User: The target is a type II toxin-antitoxin system VapC family toxin from Bacteroidota.

Target sequence: MDLLLDTHVLLWYISGNSLIPSKLIQTINDETNKCFISIASIWEIVIKLSLNKLEIKGGFNTIEDFLENNDFELLPIDFEHSKRLLNLELIHRDPFDRMIIVQAQAGNMTIISKDAYFKDYNIQVLW

Starting antibody Fv, numbered sequentially along each chain: VH: EVQLVESGGGLIQPGGSLRLSCAASGLTSRRYAMHWVRQAPGKGLEWVSVLSTKDRTNYADSVKGRFTISRNNSKNTLYLQMNSLRAEDTAIYYCARRRGGSLRSWGQGTLVTVSS VL: DIQMTQSPSSVSASVGDRVTITCRASQGILRFLAWYQQKPGKAPQLLIYAGGFLQSGVPPRFSGSGSGTDFTLTITSLQPEDFASYYCQQNYNGSRPTFGGGTKVEIK

Predicted complex (target, then binder):
């Protein structure tokens, strides 16, 4: 499976937060799965850091090292993603999550998220 | 199933050079991080070098400047070029594949003996 | 480099015993710690990742705990196949992932 983690799951995984079920940790670490992070999640984190609404132990640059060391692929935003976003129903208002949704649709990915709003879209969600 | 087979170990005099190879099979992606880890006789594991998924390299201080990690993706083969060998480089050398931050696949090791 | 201090260096134990091995990092590494088992004459094998998750095929008598700087590997009922050397490794700095000194578990 191609797995796309939302921003909260990424932050919980980095910090070792027990909010992620053990089955999902095993799924993320399964060699048959590819794990992805959207650049939109990185942008959201930067905003929260700049507003002092988030603190990352070791600083922002630890995220890049984490992605490399844990074999996560960073997804850029392309023009096709933006076109899909224009037509995405306004069920969920968070612009970062909306980009994650369209990237998952375009790439036929399964989203890893606790957020119930992802299930309202035509995507596979795992929690 | 990922399988790793090291080769190229042997007896060499101090100051000599040797190239180790690690043949990989069963890889599902061409972007993978590889490590060399060594173990001196009767001693613990010592990390030696990494070649990251982005082909970035790093080395333990004890080997930096003398050892070079590289790969040939068309042959799925990892290399460790070892120059200016010293007696303290005597060890079994393992190649290992990183997945999810941990070394999940290991080869059987190849013995390098540096002796006069 | 992040130094990993592992203790004890060896332990003599009997089948059925509880064995505890500790690993201390020279700085905070969150939970980016792995445990490896190495049987005599064999390559190491991954036992536990991310501080406490069992690798596929590892029996539940093995457990890992801890975060930050202090970590523990526990074998709750030692079996004959568990007589081996055990190593911790930090992967917080994945470009320089360092090992602990190892713990040899021997039959009494």
């Amino acid at each position: 499976m191609d797995l796309l983690l939302d921003t909260h799951v990424l932050l919980w995984y980095i910090s070792g937060n027990s909010l992620i079920p053990s089955k999902l940790i095993q799924t993320i670490n399964d060699e048959t799965n590819k794990c992805f992070i959207s650049i939109a999640s990185i942008w959201e984190i930067v905003i929260k850091l700049s507003l002092n609404k988030l603190e990352i132990k070791g600083g922002f640059n630890t995220i890049e090292d984490f992605l490399e060391n844990n074999d996560f692929e960073l997804l850029p935003i392309d023009f096709e993603h933006s076109k899909r976003l224009l037509n995405l129903e306004l069920i969920h208002r968070d612009p970062f999550d909306r980009m994650i949704i369209v990237q998952a649709q375009a790439g036929n990915m399964t989203i890893i998220s606790k957020d119930a709003y992802f299930k309202d879209y035509n995507i596979q969600v795992l929690w | 199933e990922v399988q790793l087979v090291e080769s190229g170990g042997g007896l060499i005099q101090p100051g000599g050079s040797l190239r180790l190879s690690c043949a990989a099979s069963g890889l599902t992606s061409r972007r993978y991080a590889m490590h060399w880890v060594r173990q001196a006789p009767g001693k613990g594991l010592e990390w030696v070098s990494v070649l990251s998924t982005k082909d970035r390299t790093n080395y333990a201080d004890s080997v930096k400047g003398r050892f070079t990690i590289s790969r040939n993706n068309s042959k799925n083969t990892l290399y460790l070029q070892m120059n200016s060998l010293r007696a303290e480089d005597t060890a079994i050398y393992y190649c290992a594949r990183r997945r999810g931050g941990s070394l999940r696949s290991w080869g059987q090791g190849t013995l390098v003996t540096v002796s006069s | 480099d992040i130094q990993m201090t592992q203790s004890p260096s060896s332990v003599s134990a009997s089948v059925g015993d509880r064995v505890t091995i500790t690993c201390r990092a020279s700085q905070g590494i969150l939970r980016f710690l792995a445990w490896y088992q190495q049987k005599p004459g064999k390559a190491p094998q991954l036992l536990i990742y991310a501080g406490g998750f069992l690798q596929s095929g590892v029996p539940p008598r093995f457990s890992g705990s801890g975060s930050g700087t202090d970590f523990t590997l526990t074998i709750t009922s030692l079996q004959p196949e568990d007589f081996a050397s055990y190593y911790c490794q930090q992967n917080y700095n994945g470009s320089r992932p360092t090992f602990g000194g190892g713990t040899k578990v021997e039959i009494k």

Advisor: All structures and binding outcomes discussed here are computed predictions, not measurements.

User: The first trial puts isoleucine in place of VH Gly101, which makes a backbone-to-backbone hydrogen bond with the target's Asn69. What happens?

Advisor: The edit is predicted to diminish binding sharply. No reliable pose emerges, but a branched side chain may crowd this close backbone approach.

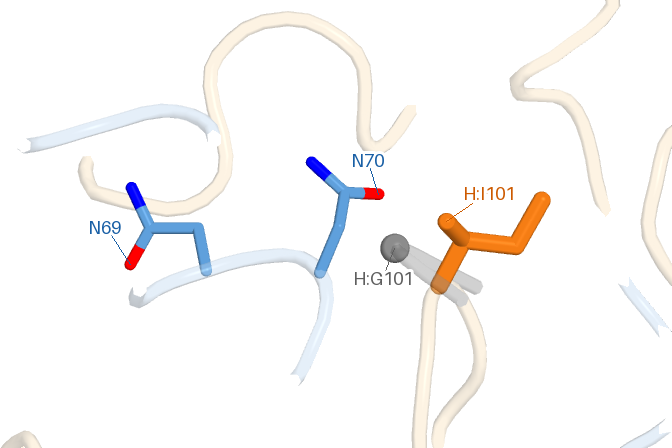
Isoleucine in place of VH Gly101 near target Asn69 and Asn70, with the old residue gray, the new orange and the target blue. Dashes in these pictures mark polar contacts in a single prediction; the discussion ignores those that don't recur across predictions.

User: What about phenylalanine in place of VH Ser52, which grazes target Glu68, plus serine in place of VH Gly100, whose backbone hydrogen-bonds to target Asp71?

Advisor: The pair is predicted to destabilize the complex. The pose is uncertain, and either edit could be responsible.

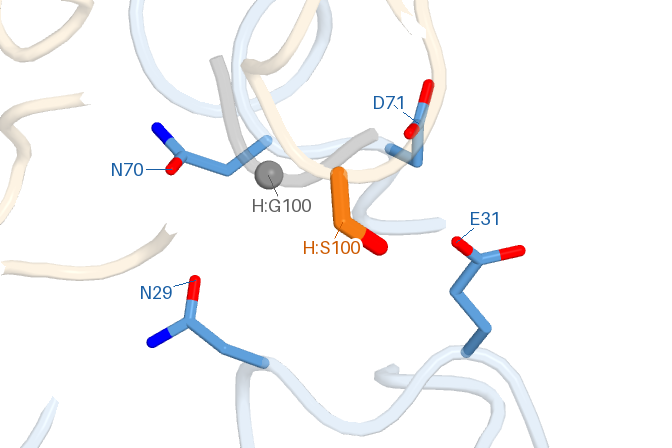
Serine in place of VH Gly100, with target Asn70 and Asp71.

User: VH Arg104 hydrogen-bonds to target Asn29, and VL Phe32 rests on target Ile14 and Phe66. Suppose tyrosine replaces the arginine and leucine the phenylalanine?

Advisor: That is predicted to diminish binding, and the model cannot place the antibody confidently. Disturbing either the polar or the hydrophobic contact might account for it.

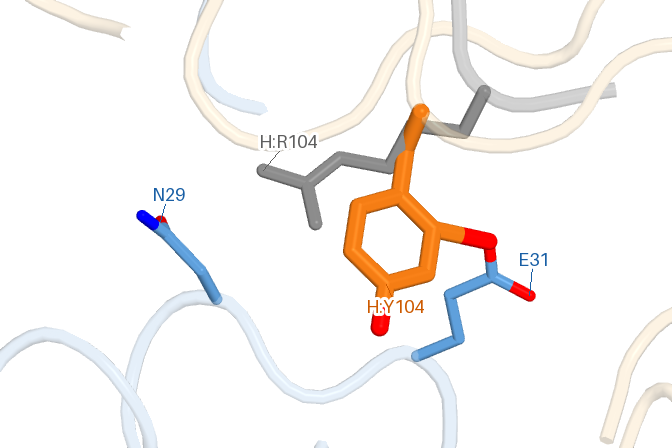
Tyrosine in place of VH Arg104, with target Asn29 and Glu31.

User: And aspartate in place of VL Gly94, which brushes target Asn69?

Advisor: It is predicted to destabilize the complex severely. There is no dependable pose, though the target's nearby Asp65 and Glu68 could repel an added negative charge.

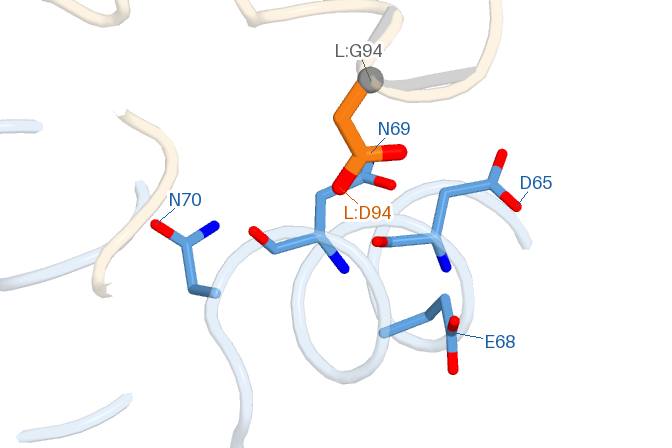
Aspartate in place of VL Gly94, laid onto the earlier pose near target Asp65, Glu68 and Asn69.

User: Next come glycine in place of VH Arg98, which salt-bridges target Glu68 and contacts Asn69, and histidine in place of VL Phe32, on target Ile14 and Phe66.

Advisor: Together they are predicted to diminish binding greatly, leaving no trustworthy pose. Losing a large side chain and making a hydrophobic contact polar are both plausible causes.

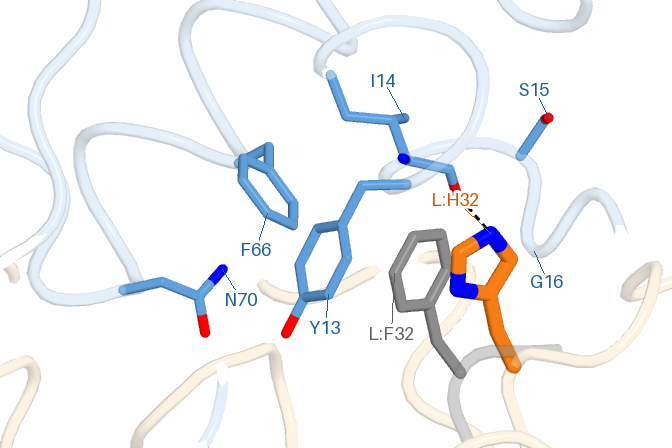
Histidine in place of VL Phe32, with target Ile14 and Phe66.

User: How about lysine in place of VH Arg56, which has no lasting target contact, and arginine in place of VH Gly100, backbone-bonded to target Asp71?

Advisor: These edits are predicted to boost binding, and both carry forward. VH Arg100 keeps that bond, adds hydrogen bonds to the target backbone at Ile28, Asn70 and Asp71, and lies against Asn29, Cys35 and Phe72. Its reach probably explains the gain, since VH Lys56 makes no steady contact, but neither edit is tested alone.

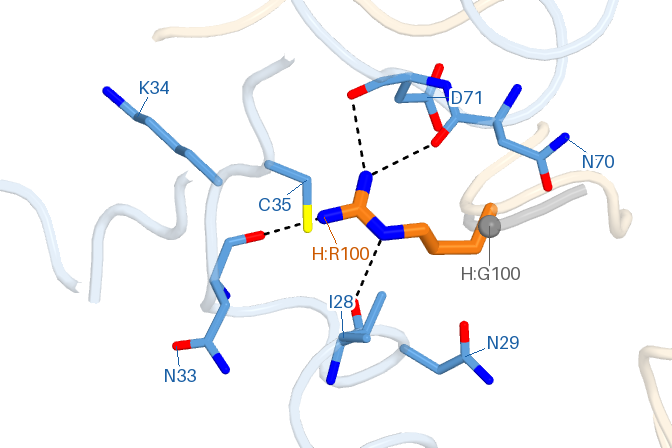
Arginine in place of VH Gly100, with target Ile28, Cys35, Asn70 and Asp71.

User: On that design, what about serine in place of VH Arg30, which has no steady contact, and valine in place of VL Phe32, against target Phe66?

Advisor: The combination is predicted to destabilize the complex. Valine still meets Phe66 but may cover it less well, while serine makes no lasting contact.

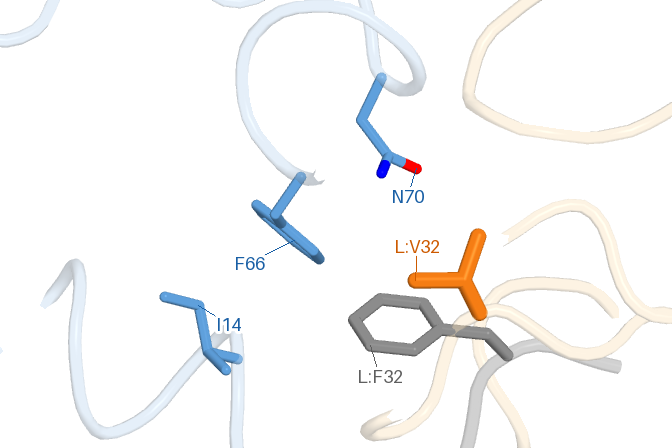
Valine in place of VL Phe32, with target Ile14 and Phe66.

User: VL Leu30 leans on target Lys57. What does isoleucine do in its place?

Advisor: It is predicted to leave binding essentially unchanged, so leucine stays. Isoleucine meets target Ser15 instead, apparently an even trade.

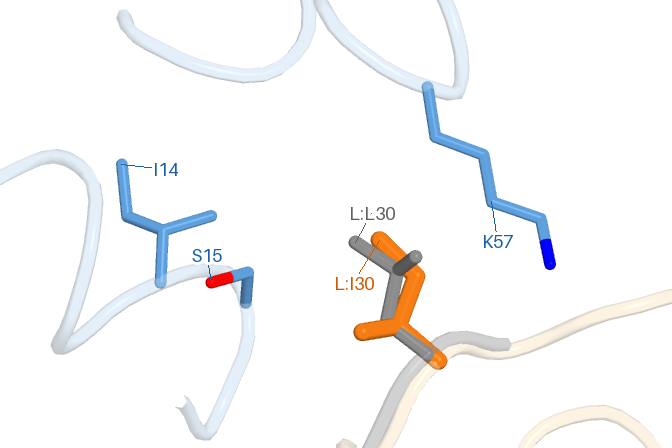
Isoleucine in place of VL Leu30, with target Ser15 and Lys57.

User: And serine in place of VH Arg99, which hydrogen-bonds to the target backbone at Glu31 and Asn33?

Advisor: This edit is predicted to stabilize the complex and joins the best design so far. Serine hydrogen-bonds to Glu31. VH Arg100 loses some contacts but gains a salt bridge with target Asp71, and VH Arg104 bonds to target Asn29. A smaller neighbor may let those arginines settle better.

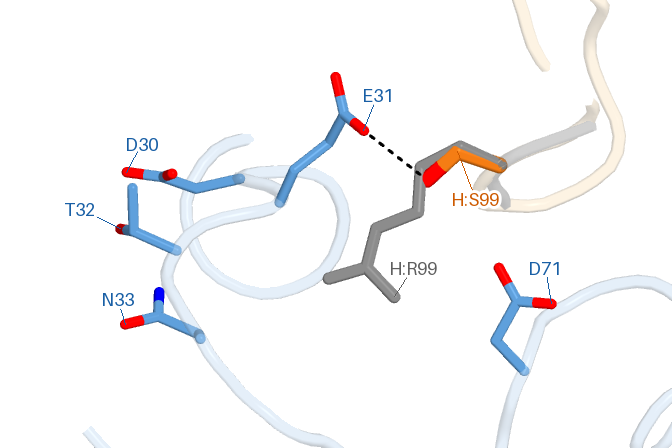
Serine in place of VH Arg99, with target Glu31, Asn33 and Asp71.

User: VH Arg97 forms a salt bridge with target Glu31. What if isoleucine takes its place?

Advisor: That is predicted to diminish binding drastically. No clear pose results, but isoleucine cannot pair with a carboxylate, suggesting that the bridge matters.

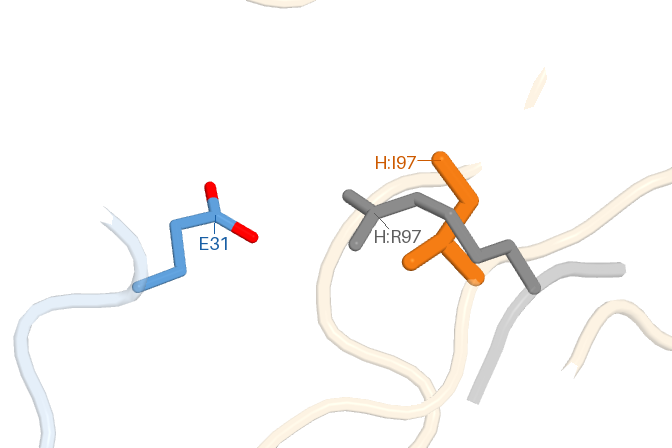
Isoleucine in place of VH Arg97, with target Glu31.

User: Then lysine in place of that arginine, plus valine in place of VL Phe32, which sits on target Ile14 and Phe66?

Advisor: These are predicted to destabilize the complex strongly. Lysine retains the Glu31 bridge, while valine loses steady contact. The vacated hydrophobic patch may be the cause, though lysine could also be an imperfect substitute.

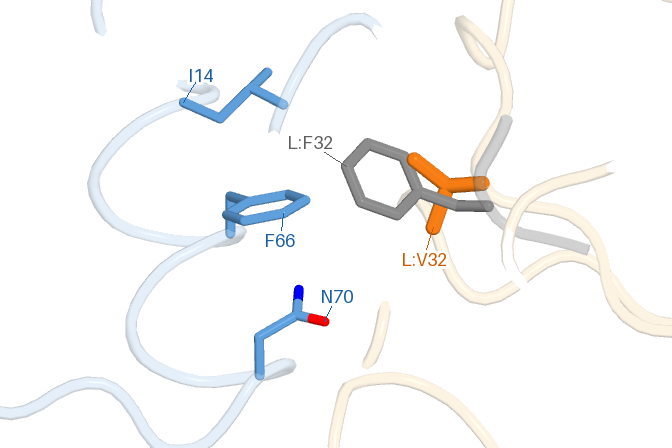
Valine in place of VL Phe32, near target Ile14, Phe66 and Asn70.

User: What about phenylalanine in place of VH Arg98, now only skimming target Glu68, Asn69 and Asp71, with isoleucine in place of VL Tyr49, on target Asn29?

Advisor: Binding is predicted to stay about level, and neither edit is kept. The pose shifts, with phenylalanine on Asn69 and isoleucine on Asn29. New packing by VH Tyr32 and Ala33 may offset hydrogen bonds lost by VH Ser99 and Gly101.

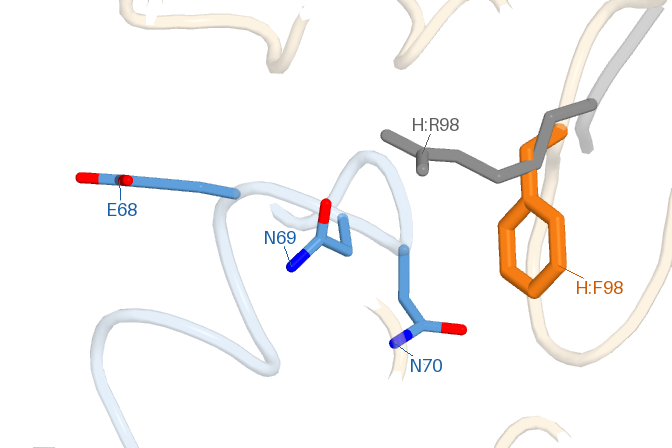
Phenylalanine in place of VH Arg98, with target Glu68, Asn69 and Asn70.

User: VL Phe53 covers target Ser22 and Ile25, and the backbone of VL Asn91 bonds to target Asn69. Suppose they become leucine and phenylalanine, respectively?

Advisor: The two edits are predicted to diminish binding. Leucine reaches only Ile25, the new phenylalanine finds no steady partner, and VH Arg31 comes near the like-charged target Lys34. Any of these could contribute.

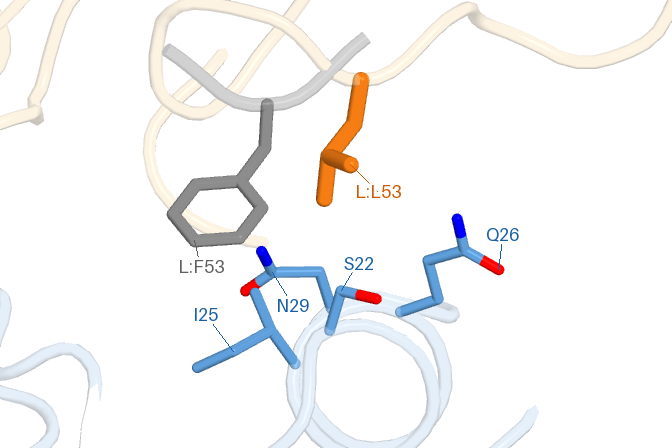
Leucine in place of VL Phe53, with target Ser22 and Ile25.

User: And histidine in place of VH Tyr32, which grazes target Glu31, with threonine in place of VH Gly101, backbone-bonded to target Asn69?

Advisor: This pair is predicted to destabilize the complex. Histidine bonds to target Asp71 and threonine contacts target Phe66 and Asn70, but the pose moves, and VH Ser99 and Arg104 lose hydrogen bonds. As with isoleucine, branching at VH 101 may fit poorly.

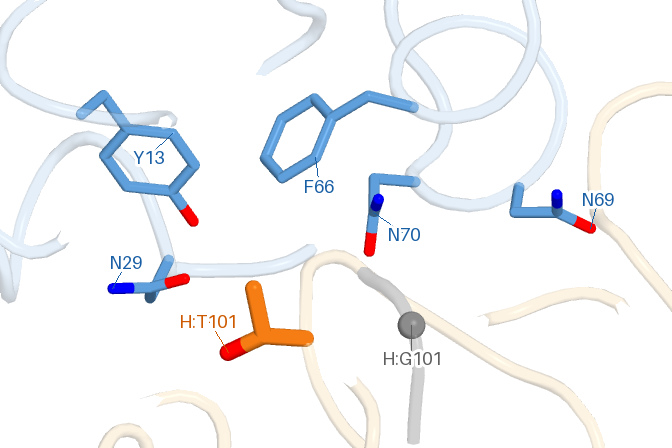
Threonine in place of VH Gly101, with target Phe66, Asn69 and Asn70.

User: How about alanine in place of VH Lys54, which has no lasting contact, and glycine in place of VL Leu30, now against target Ile14?

Advisor: They are predicted to boost binding, and both enter the best design so far. The new residues only brush the target, at Glu68 and Ser15 respectively. However, VH Thr53 gains hydrogen bonds to Glu68, and VH Arg30 gains one to the backbone of target Glu31. Trimming either side chain may ease the fit.

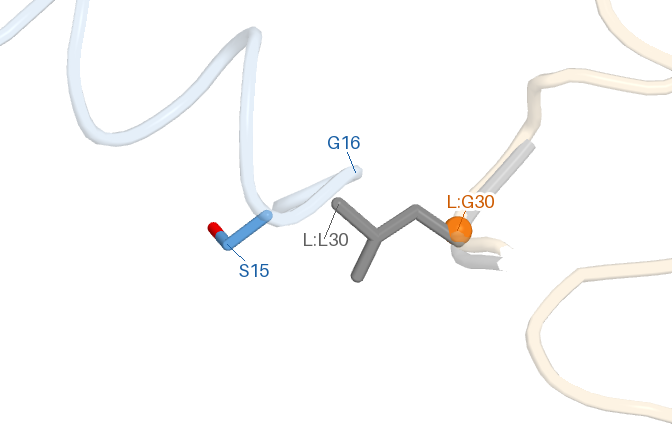
Glycine in place of VL Leu30 near target Ser15 and Gly16, with the old binder laid onto the new pose.

User: What about asparagine in place of VH Arg97, bridged to target Glu31, and serine in place of VL Gly94, just touching target Asn69?

Advisor: Those are predicted to diminish binding steeply. Serine hydrogen-bonds to Asn69, but asparagine makes no steady contact. The missing bridge is a likely cause, although VL 94 may also tolerate side chains poorly.

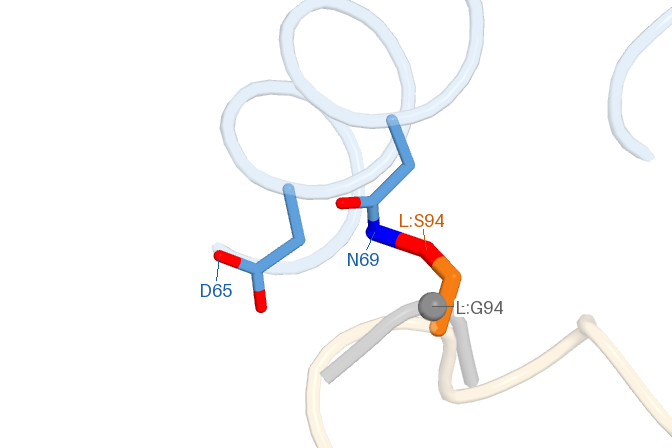
Serine in place of VL Gly94, with target Asp65 and Asn69.

User: VH Arg98 now salt-bridges target Glu68 and lies on Asn69. What does phenylalanine alone do in its place?

Advisor: It is predicted to stabilize the complex and is kept. The ring settles on target Asn70, VH Tyr32 meets target Asp71, and VH Arg30 salt-bridges Asp71, though VH Ser99 loses its bond to Glu31. Bulk here may matter more than charge. The earlier level result could reflect the accompanying VL edit or the different background.

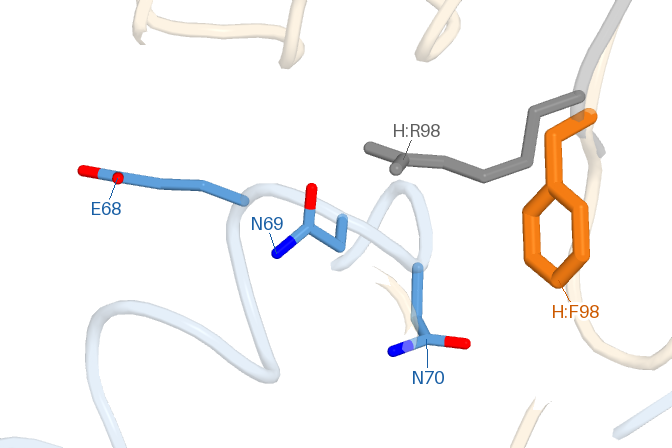
Phenylalanine in place of VH Arg98, beside target Glu68, Asn69 and Asn70.

User: Which design is best overall?

Advisor: This one, which is predicted to bind far better than the start. It carries VH Ala54, Lys56, Phe98, Ser99 and Arg100, plus VL Gly30.

Final sequence: VH: EVQLVESGGGLIQPGGSLRLSCAASGLTSRRYAMHWVRQAPGKGLEWVSVLSTADKTNYADSVKGRFTISRNNSKNTLYLQMNSLRAEDTAIYYCARFSRGSLRSWGQGTLVTVSS VL: DIQMTQSPSSVSASVGDRVTITCRASQGIGRFLAWYQQKPGKAPQLLIYAGGFLQSGVPPRFSGSGSGTDFTLTITSLQPEDFASYYCQQNYNGSRPTFGGGTKVEIK

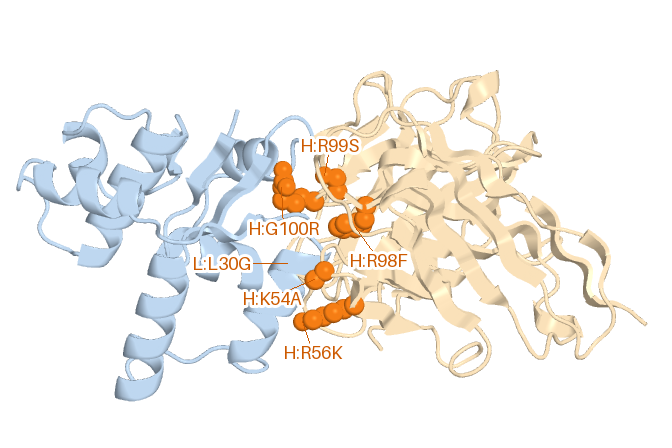
The final complex, with the target pale blue, the binder pale orange and side chains that differ from the start as orange spheres.

User: What does this target want from a binder?

Advisor: The predictions favor positive side chains that reach its acidic residues: VH Arg97 for Glu31, VH Arg100 and Arg30 for Asp71, and VH Lys56, which in the final model pairs with Glu64, Asp65 and Glu68. VH Arg100 and Arg104 also hydrogen-bond to the target's backbone.

Aromatic rings are favored at VH 98, against target Asn70. They also appear to suit VL 32, against target Tyr13 and Phe66, and VL 53, against target Ser22, Ile25 and Gln26, though those two change only in paired edits. Small residues suit VH 99 and, taken together, VH 54 and VL 30.

The predictions argue against removing the charge at VH 97, branching at VH 101, aspartate at VL 94 and, more tentatively, shrinking VL Phe32.